Mutating a minibinder against molybdopterin synthase

The target was the catalytic subunit of molybdopterin synthase from Planctomycetota, an enzyme of molybdenum cofactor biosynthesis. Its site combined exposed aromatic side chains, a hydrophobic patch and a charged rim.

Target sequence: MTKVGPGRISLESAVRRVGDNGSGGIAVFLGVVRDNDRGRRVSAIEYHAYPEMARAVLDRIEKDLRKRFPLGGVVLEHRTGRLKIGEASVIVAVSAPHRAEAFEACREGIERIKAELPVWKKEFGPGGVLWKEEQDLRRAKRRTVGASR

The starting binder, with 83 residues: GKYEMEVYDEDDNLVTSMIVEIDKEAGTYKVTLEDGTEITLPIPEDMRELPDDEAIRLIASPLLKVARFLFGMPLYRRLRRIS

Co-folded model of the target and the binder:
Amino acid sequence: MTKVGPGRISLESAVRRVGDNGSGGIAVFLGVVRDNDRGRRVSAIEYHAYPEMARAVLDRIEKDLRKRFPLGGVVLEHRTGRLKIGEASVIVAVSAPHRAEAFEACREGIERIKAELPVWKKEFGPGGVLWKEEQDLRRAKRRTVGASR
Amino acid sequence: GKYEMEVYDEDDNLVTSMIVEIDKEAGTYKVTLEDGTEITLPIPEDMRELPDDEAIRLIASPLLKVARFLFGMPLYRRLRRIS
Repeated sequence: MTKVGPGRISLESAVRRVGDNGSGGIAVFLGVVRDNDRGRRVSAIEYHAYPEMARAVLDRIEKDLRKRFPLGGVVLEHRTGRLKIGEASVIVAVSAPHRAEAFEACREGIERIKAELPVWKKEFGPGGVLWKEEQDLRRAKRRTVGASR
Repeated sequence: GKYEMEVYDEDDNLVTSMIVEIDKEAGTYKVTLEDGTEITLPIPEDMRELPDDEAIRLIASPLLKVARFLFGMPLYRRLRRIS
């Protein structure tokens, strides 16, 4: 079950929805808004998306997780709109027969959301408004050995 | 303005490229893929007020994420203004 929208994330509802009589393990990741990012104070975060495009990505992530793991239920939700400190922006909840599969699927789900879900993030703070750019830790550039010639 | 977005894998091999053309009067941008497919998308309202060189970096973010989704691997991008 996937959702992209302004509605609040309910942890209790997600846990209930992934429940399955054949599954003894439930794993949940809850991403919450923090009051800082890389030294900058944060008072709120606003998420923007093309909702249909973002939901299609979540649907595919669910499909791929179900192919790789023997999952009972799957909940993938990302919130849009303005969120206060401490509010949940994303939930990944899965159930599986045993804890190992539940933990692995949950971790893979959030890693794929972070890499593939097309959302924009706008931060609010004392210094004003900042649209967050993609953090390029490896910087896509030509190999320098040949480039300087 | 008009930009080329190049997409690279972890070994710096070019995987794909696309042309991104920003139309602030229309409030949209157009993406032209290597196969000639054209996709037009709205610009978030707040971004219409930004200079093109700032807006393109923000627009590139969801495009890169969709590329990672489609190719199923880590990818990186490079932008170049072409007009």

On the target, Tyr50, Trp120 and Trp131 supplied the rings, Met53, Val57 and Pro118 the patch, and Lys122, Glu133 and Glu134 much of the charge. All structures and outcomes here were computed, and none was measured. Each variant was compared with the baseline, the best design up to then.

The first variant, L75A/S83Q, was predicted to bind worse. Neither binder position, one in a loop and one at the C terminus, held a steady contact before or after, so the contacts did not explain the loss.

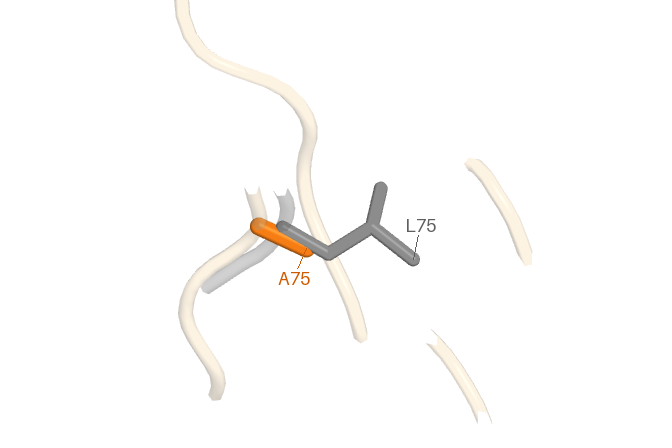
L75A, with no target residue near enough to draw; close-ups show the old side chain in gray, the new in orange and target residues in blue. In every panel, a dashed line is a polar contact in that particular model; the text goes by what most predictions agree on, which may be fewer bonds.

With L41I/K65R, predicted affinity fell. On a binder strand, Ile41 lay against the target's Tyr50 as leucine had. In the binder's helix, Lys65 had rested along target residues Ala115 to Pro118; arginine kept most of that, adding hydrogen bonds to the backbone of Lys114 and Leu117 and a salt bridge to Glu134. Extra polar contacts did not guarantee a gain.

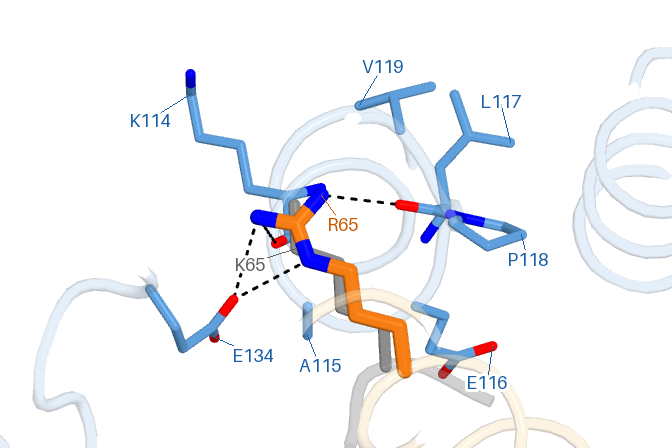
K65R beside the target's Lys114 to Val119 and Glu134.

Y29F/R68L was predicted to destabilize the complex. The binder's Tyr29 had hydrogen-bonded to the target's Tyr50, while its Arg68 had engaged the target's Ala115 backbone and Glu134. Neither replacement side chain could supply those bonds, though the variant's placement was too uncertain to show new contacts.

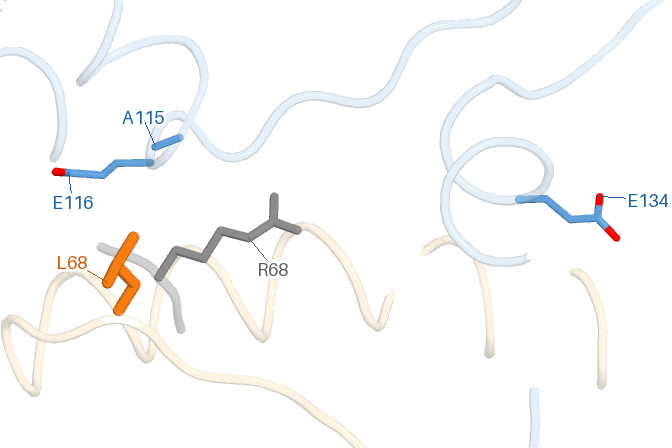
R68L near the target's Ala115, Glu116 and Glu134.

Y8F/D46K was predicted to be very harmful, and yielded no reliable structure of the complex. The binder's Tyr8 had made no lasting contact, but its loop residue Asp46 had formed a salt bridge with the target's Lys122 and leaned on Trp131. Lysine plausibly turned that attraction into repulsion.

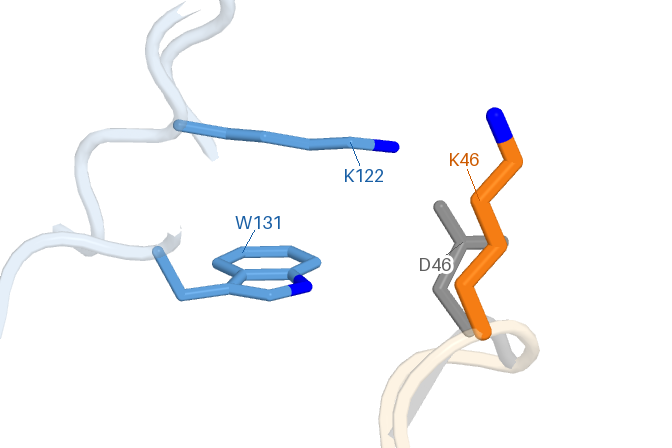
D46K with the target's Lys122 and Trp131.

Predicted affinity also fell sharply for D12T/R78N, which could not be placed with confidence. The binder's Asp12 had only grazed the target's Arg143, and its Arg78 had no regular partner. The contacts offered little explanation.

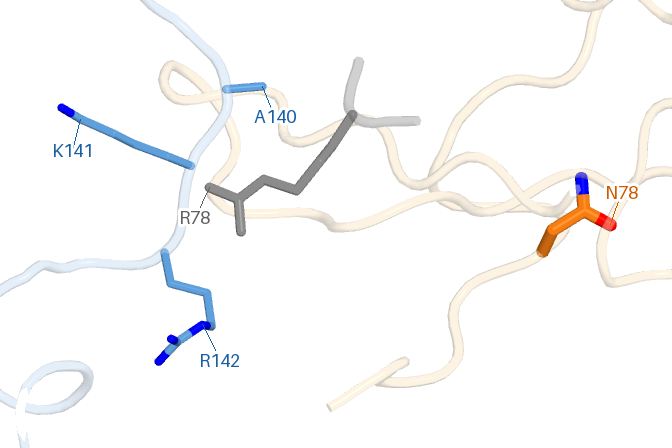
R78N near the target's Ala140, Lys141 and Arg142, with the variant laid onto the earlier design's pose.

L64K/K65R was predicted to bind far worse, again without a dependable binding mode. The binder's Leu64 had only brushed the target's Glu134. Since K65R had earlier been part of a smaller loss, suspicion fell on swapping a hydrophobic helix residue for a charged one at 64, though this remained an inference.

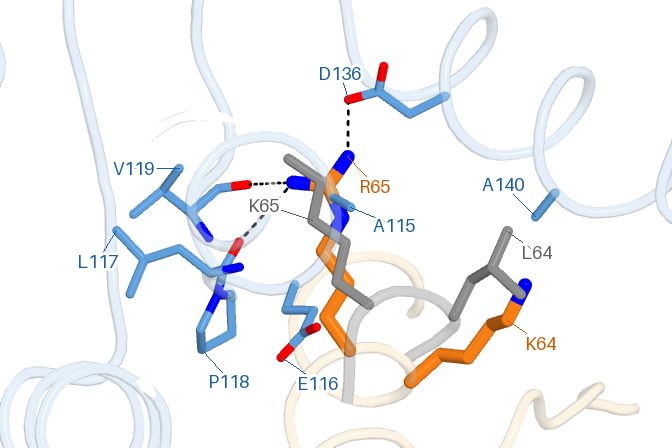
L64K/K65R with the target's Ala115 to Val119, Asp136 and Ala140.

M47L/K65Y was predicted to destabilize the complex greatly, leaving its arrangement unclear. The binder's loop residue Met47 had nestled against the target's Trp120 and Trp131. Branched leucine may have fitted those rings less well, or tyrosine may have been too rigid to follow the path of Lys65.

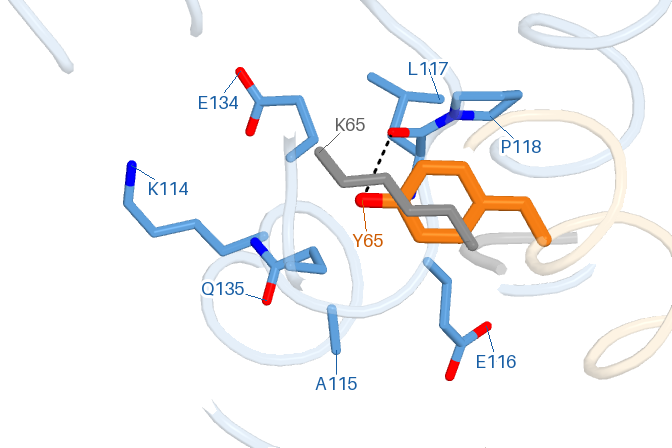
K65Y beside the target's Lys114 to Pro118, Glu134 and Gln135.

For L41V/D46Y, the prediction was a steep fall in affinity, with no trustworthy geometry. Valine shortened the binder side chain that had reached the target's Tyr50, and tyrosine removed the charge that had paired with the target's Lys122. Either could have mattered.

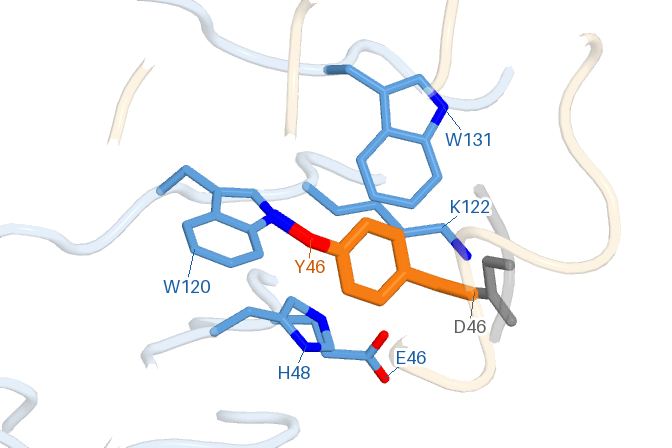
D46Y among the target's Glu46, His48, Trp120, Lys122 and Trp131.

R57N/P62G was predicted to bind much worse, and its position on the target was unresolved. In the binder's helix, Arg57 had formed a salt bridge with the target's Glu133, and Pro62 had sat on the target's Pro118 and Trp120. Asparagine gave up charge and reach, while glycine offered no side chain for packing.

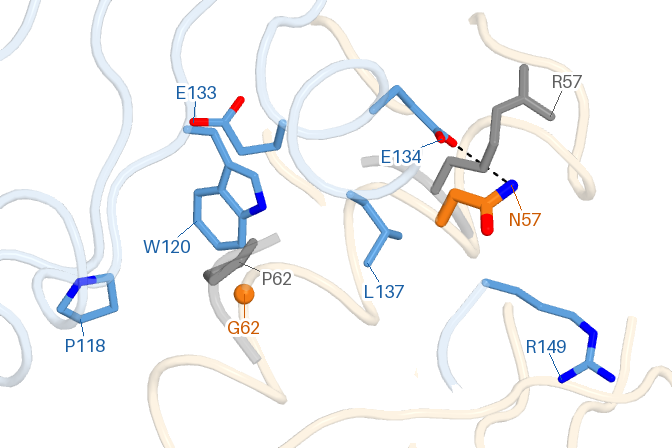
R57N/P62G near the target's Pro118, Trp120, Glu133 and Glu134.

M47W/V66F was predicted to be strongly harmful. The binder's Val66 had fitted against the target's Met53 and Pro118, and its Met47 against the tryptophans. Large rings may have crowded these already occupied spots, but no convincing complex emerged to check that.

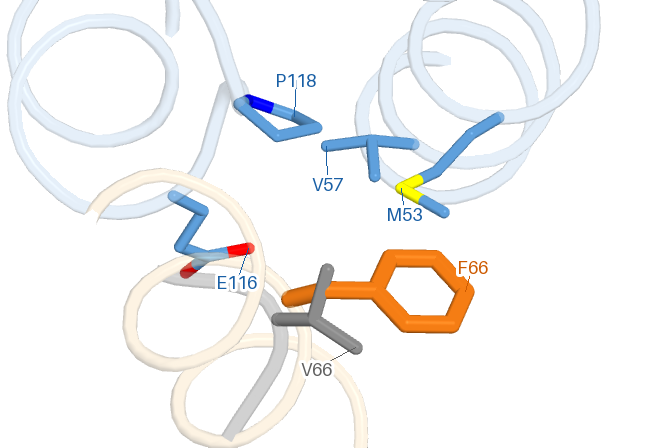
V66F with the target's Met53, Val57, Glu116 and Pro118.

With P62F/Y76H, predicted affinity rose sharply. The binder's Phe62 kept proline's contacts with the target's Pro118 and Trp120 and extended to Tyr50, Met53 and Val119. Nearby, the binder's Phe69 picked up the target's Ala56. His76, on a binder strand, lost tyrosine's steady contact with the target's Arg138. Filling a hydrophobic hollow with an aromatic ring seemed the likelier cause, although the mutations were not separated. Both were carried into the new baseline.

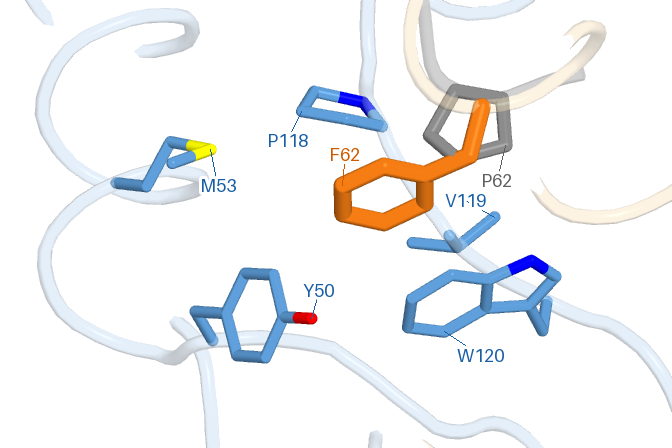
P62F among the target's Tyr50, Met53, Pro118, Val119 and Trp120.

On that baseline, K65R/L70V was predicted to be harmless, with essentially no change. The binder's Arg65 again bonded to the target's Lys114 and Leu117 backbone and to Glu134, while Val70 gave up leucine's faint touch on the target's Arg60. Arginine looked tolerable here, without evident benefit, and neither mutation was kept.

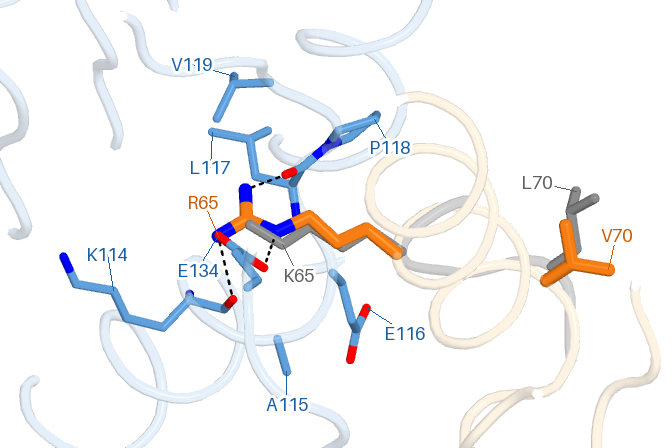
K65R/L70V, with the target's Lys114 to Val119 and Glu134 drawn.

L41E/L50P was predicted to destabilize the complex severely. The binder's Leu41 had covered the target's Tyr50, and its loop residue Leu50 had lain on the target's Trp131; glutamate and proline scarcely reached those rings. The binder's Phe62 also lost the target's Met53, and other helix contacts slipped. Both positions seemed to need hydrophobic reach.

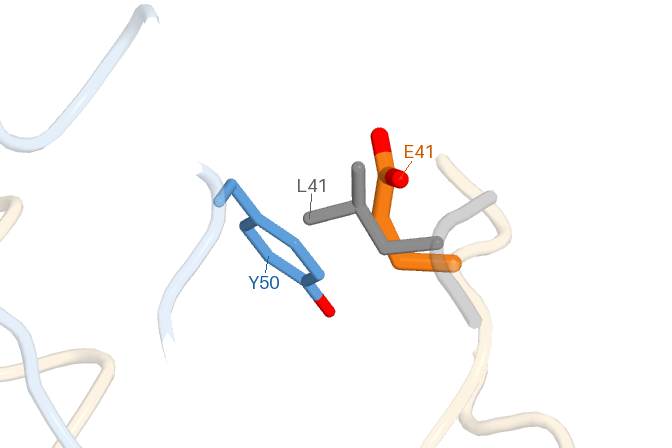
L41E beside the target's Tyr50.

D46L/I59L was predicted to bind far worse. The binder's Leu46 lost the salt bridge to the target's Lys122, while helix position 59 only skimmed the target's Trp120 with either side chain. The helix gained contacts with the target's Glu134, but the binder's Tyr29, Pro44 and Phe62 each lost some. Every variant replacing Asp46 had fared badly, suggesting that its charge mattered despite the target's nearby Glu46.

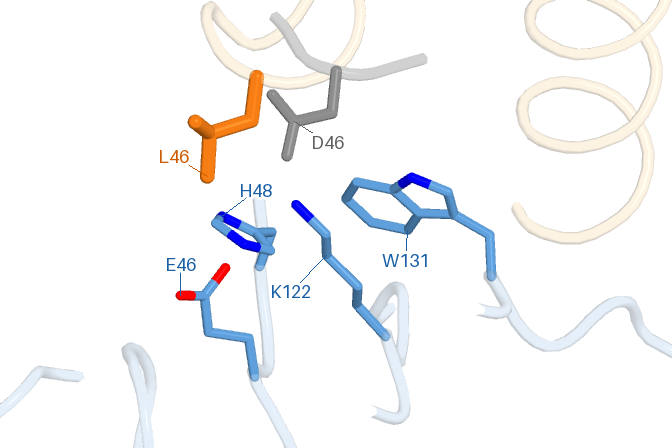
D46L with the target's Glu46, His48, Lys122 and Trp131.

Y29F/A55L was predicted to stabilize the complex. On its binder strand, Phe29 lost the hydrogen bond to the target's Tyr50 but stayed against Trp120. Helix position 55 had no stable target contact as alanine or leucine, and the binder's Pro44 and Phe69 lost the target's Trp131 and Ala56, respectively. The contacts did not account for the gain; better packing within the binder was one possibility. The result also pointed to R68L in the earlier Y29F loss, although the backgrounds differed. Both mutations joined the baseline.

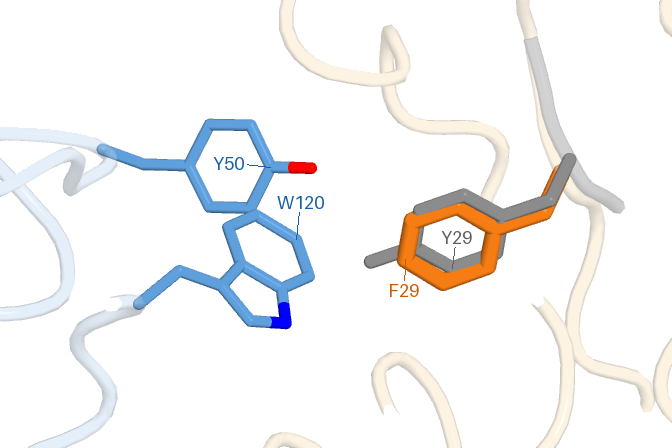
Y29F with the target's Tyr50 and Trp120.

Predicted affinity fell with L50F/R57K. The binder's Phe50 still lay on the target's Trp131. Its Lys57 still touched the target's Glu133, but lost the salt bridge and sat near the target's positively charged Arg138, which may have been the cost. The binder's Leu58 also lost contact with that glutamate. The baseline stayed.

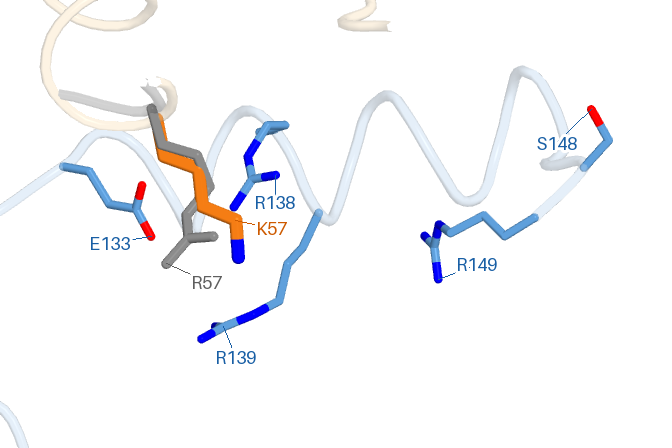
R57K near the target's Glu133, Arg138 and Arg139.

The best design overall carried Y29F/A55L/P62F/Y76H. It was predicted to bind far better than the start, with a confidently modelled interface in which the binder's His76 did rest on the target's Arg138.

Final sequence: GKYEMEVYDEDDNLVTSMIVEIDKEAGTFKVTLEDGTEITLPIPEDMRELPDDELIRLIASFLLKVARFLFGMPLHRRLRRIS

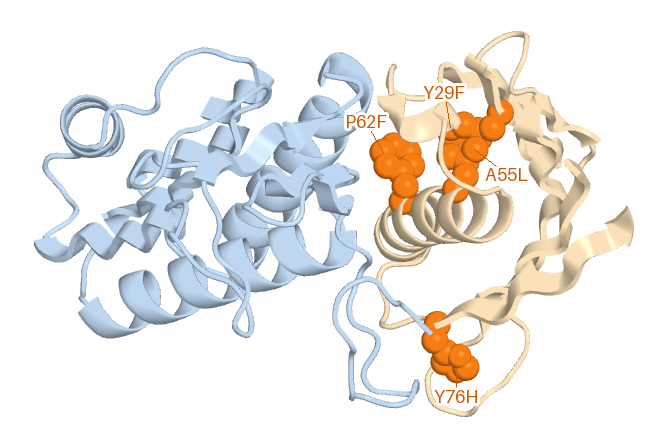
The final complex, with the target in pale blue, the binder in pale orange and the side chains changed from the start as orange spheres.

What, then, did this target want? With mutations always paired, the lessons were inferences. The predictions favored an aromatic ring at binder position 62, filling the hollow between the target's Tyr50, Met53, Pro118, Val119 and Trp120. Around it, they favored hydrophobic cover: the binder's Leu41 on the target's Tyr50, Phe29 on Trp120, Met47 on both tryptophans, Leu50 on Trp131 and a compact Val66 on Pro118. The binder's Phe69 against the target's Val57, and backbone hydrogen bonds from binder positions 42 and 58 to the target's Tyr50 and Trp120, persisted but were never tested.

At the rim, the predictions favored matched charges: the binder's Asp46 for the target's Lys122, Arg57 for Glu133 and Arg68 for Glu134, with a long, flexible basic side chain at 65. They argued against removing those charges, shortening or charging position 41, putting proline at 50, and adding bulk at 47 and 66 together.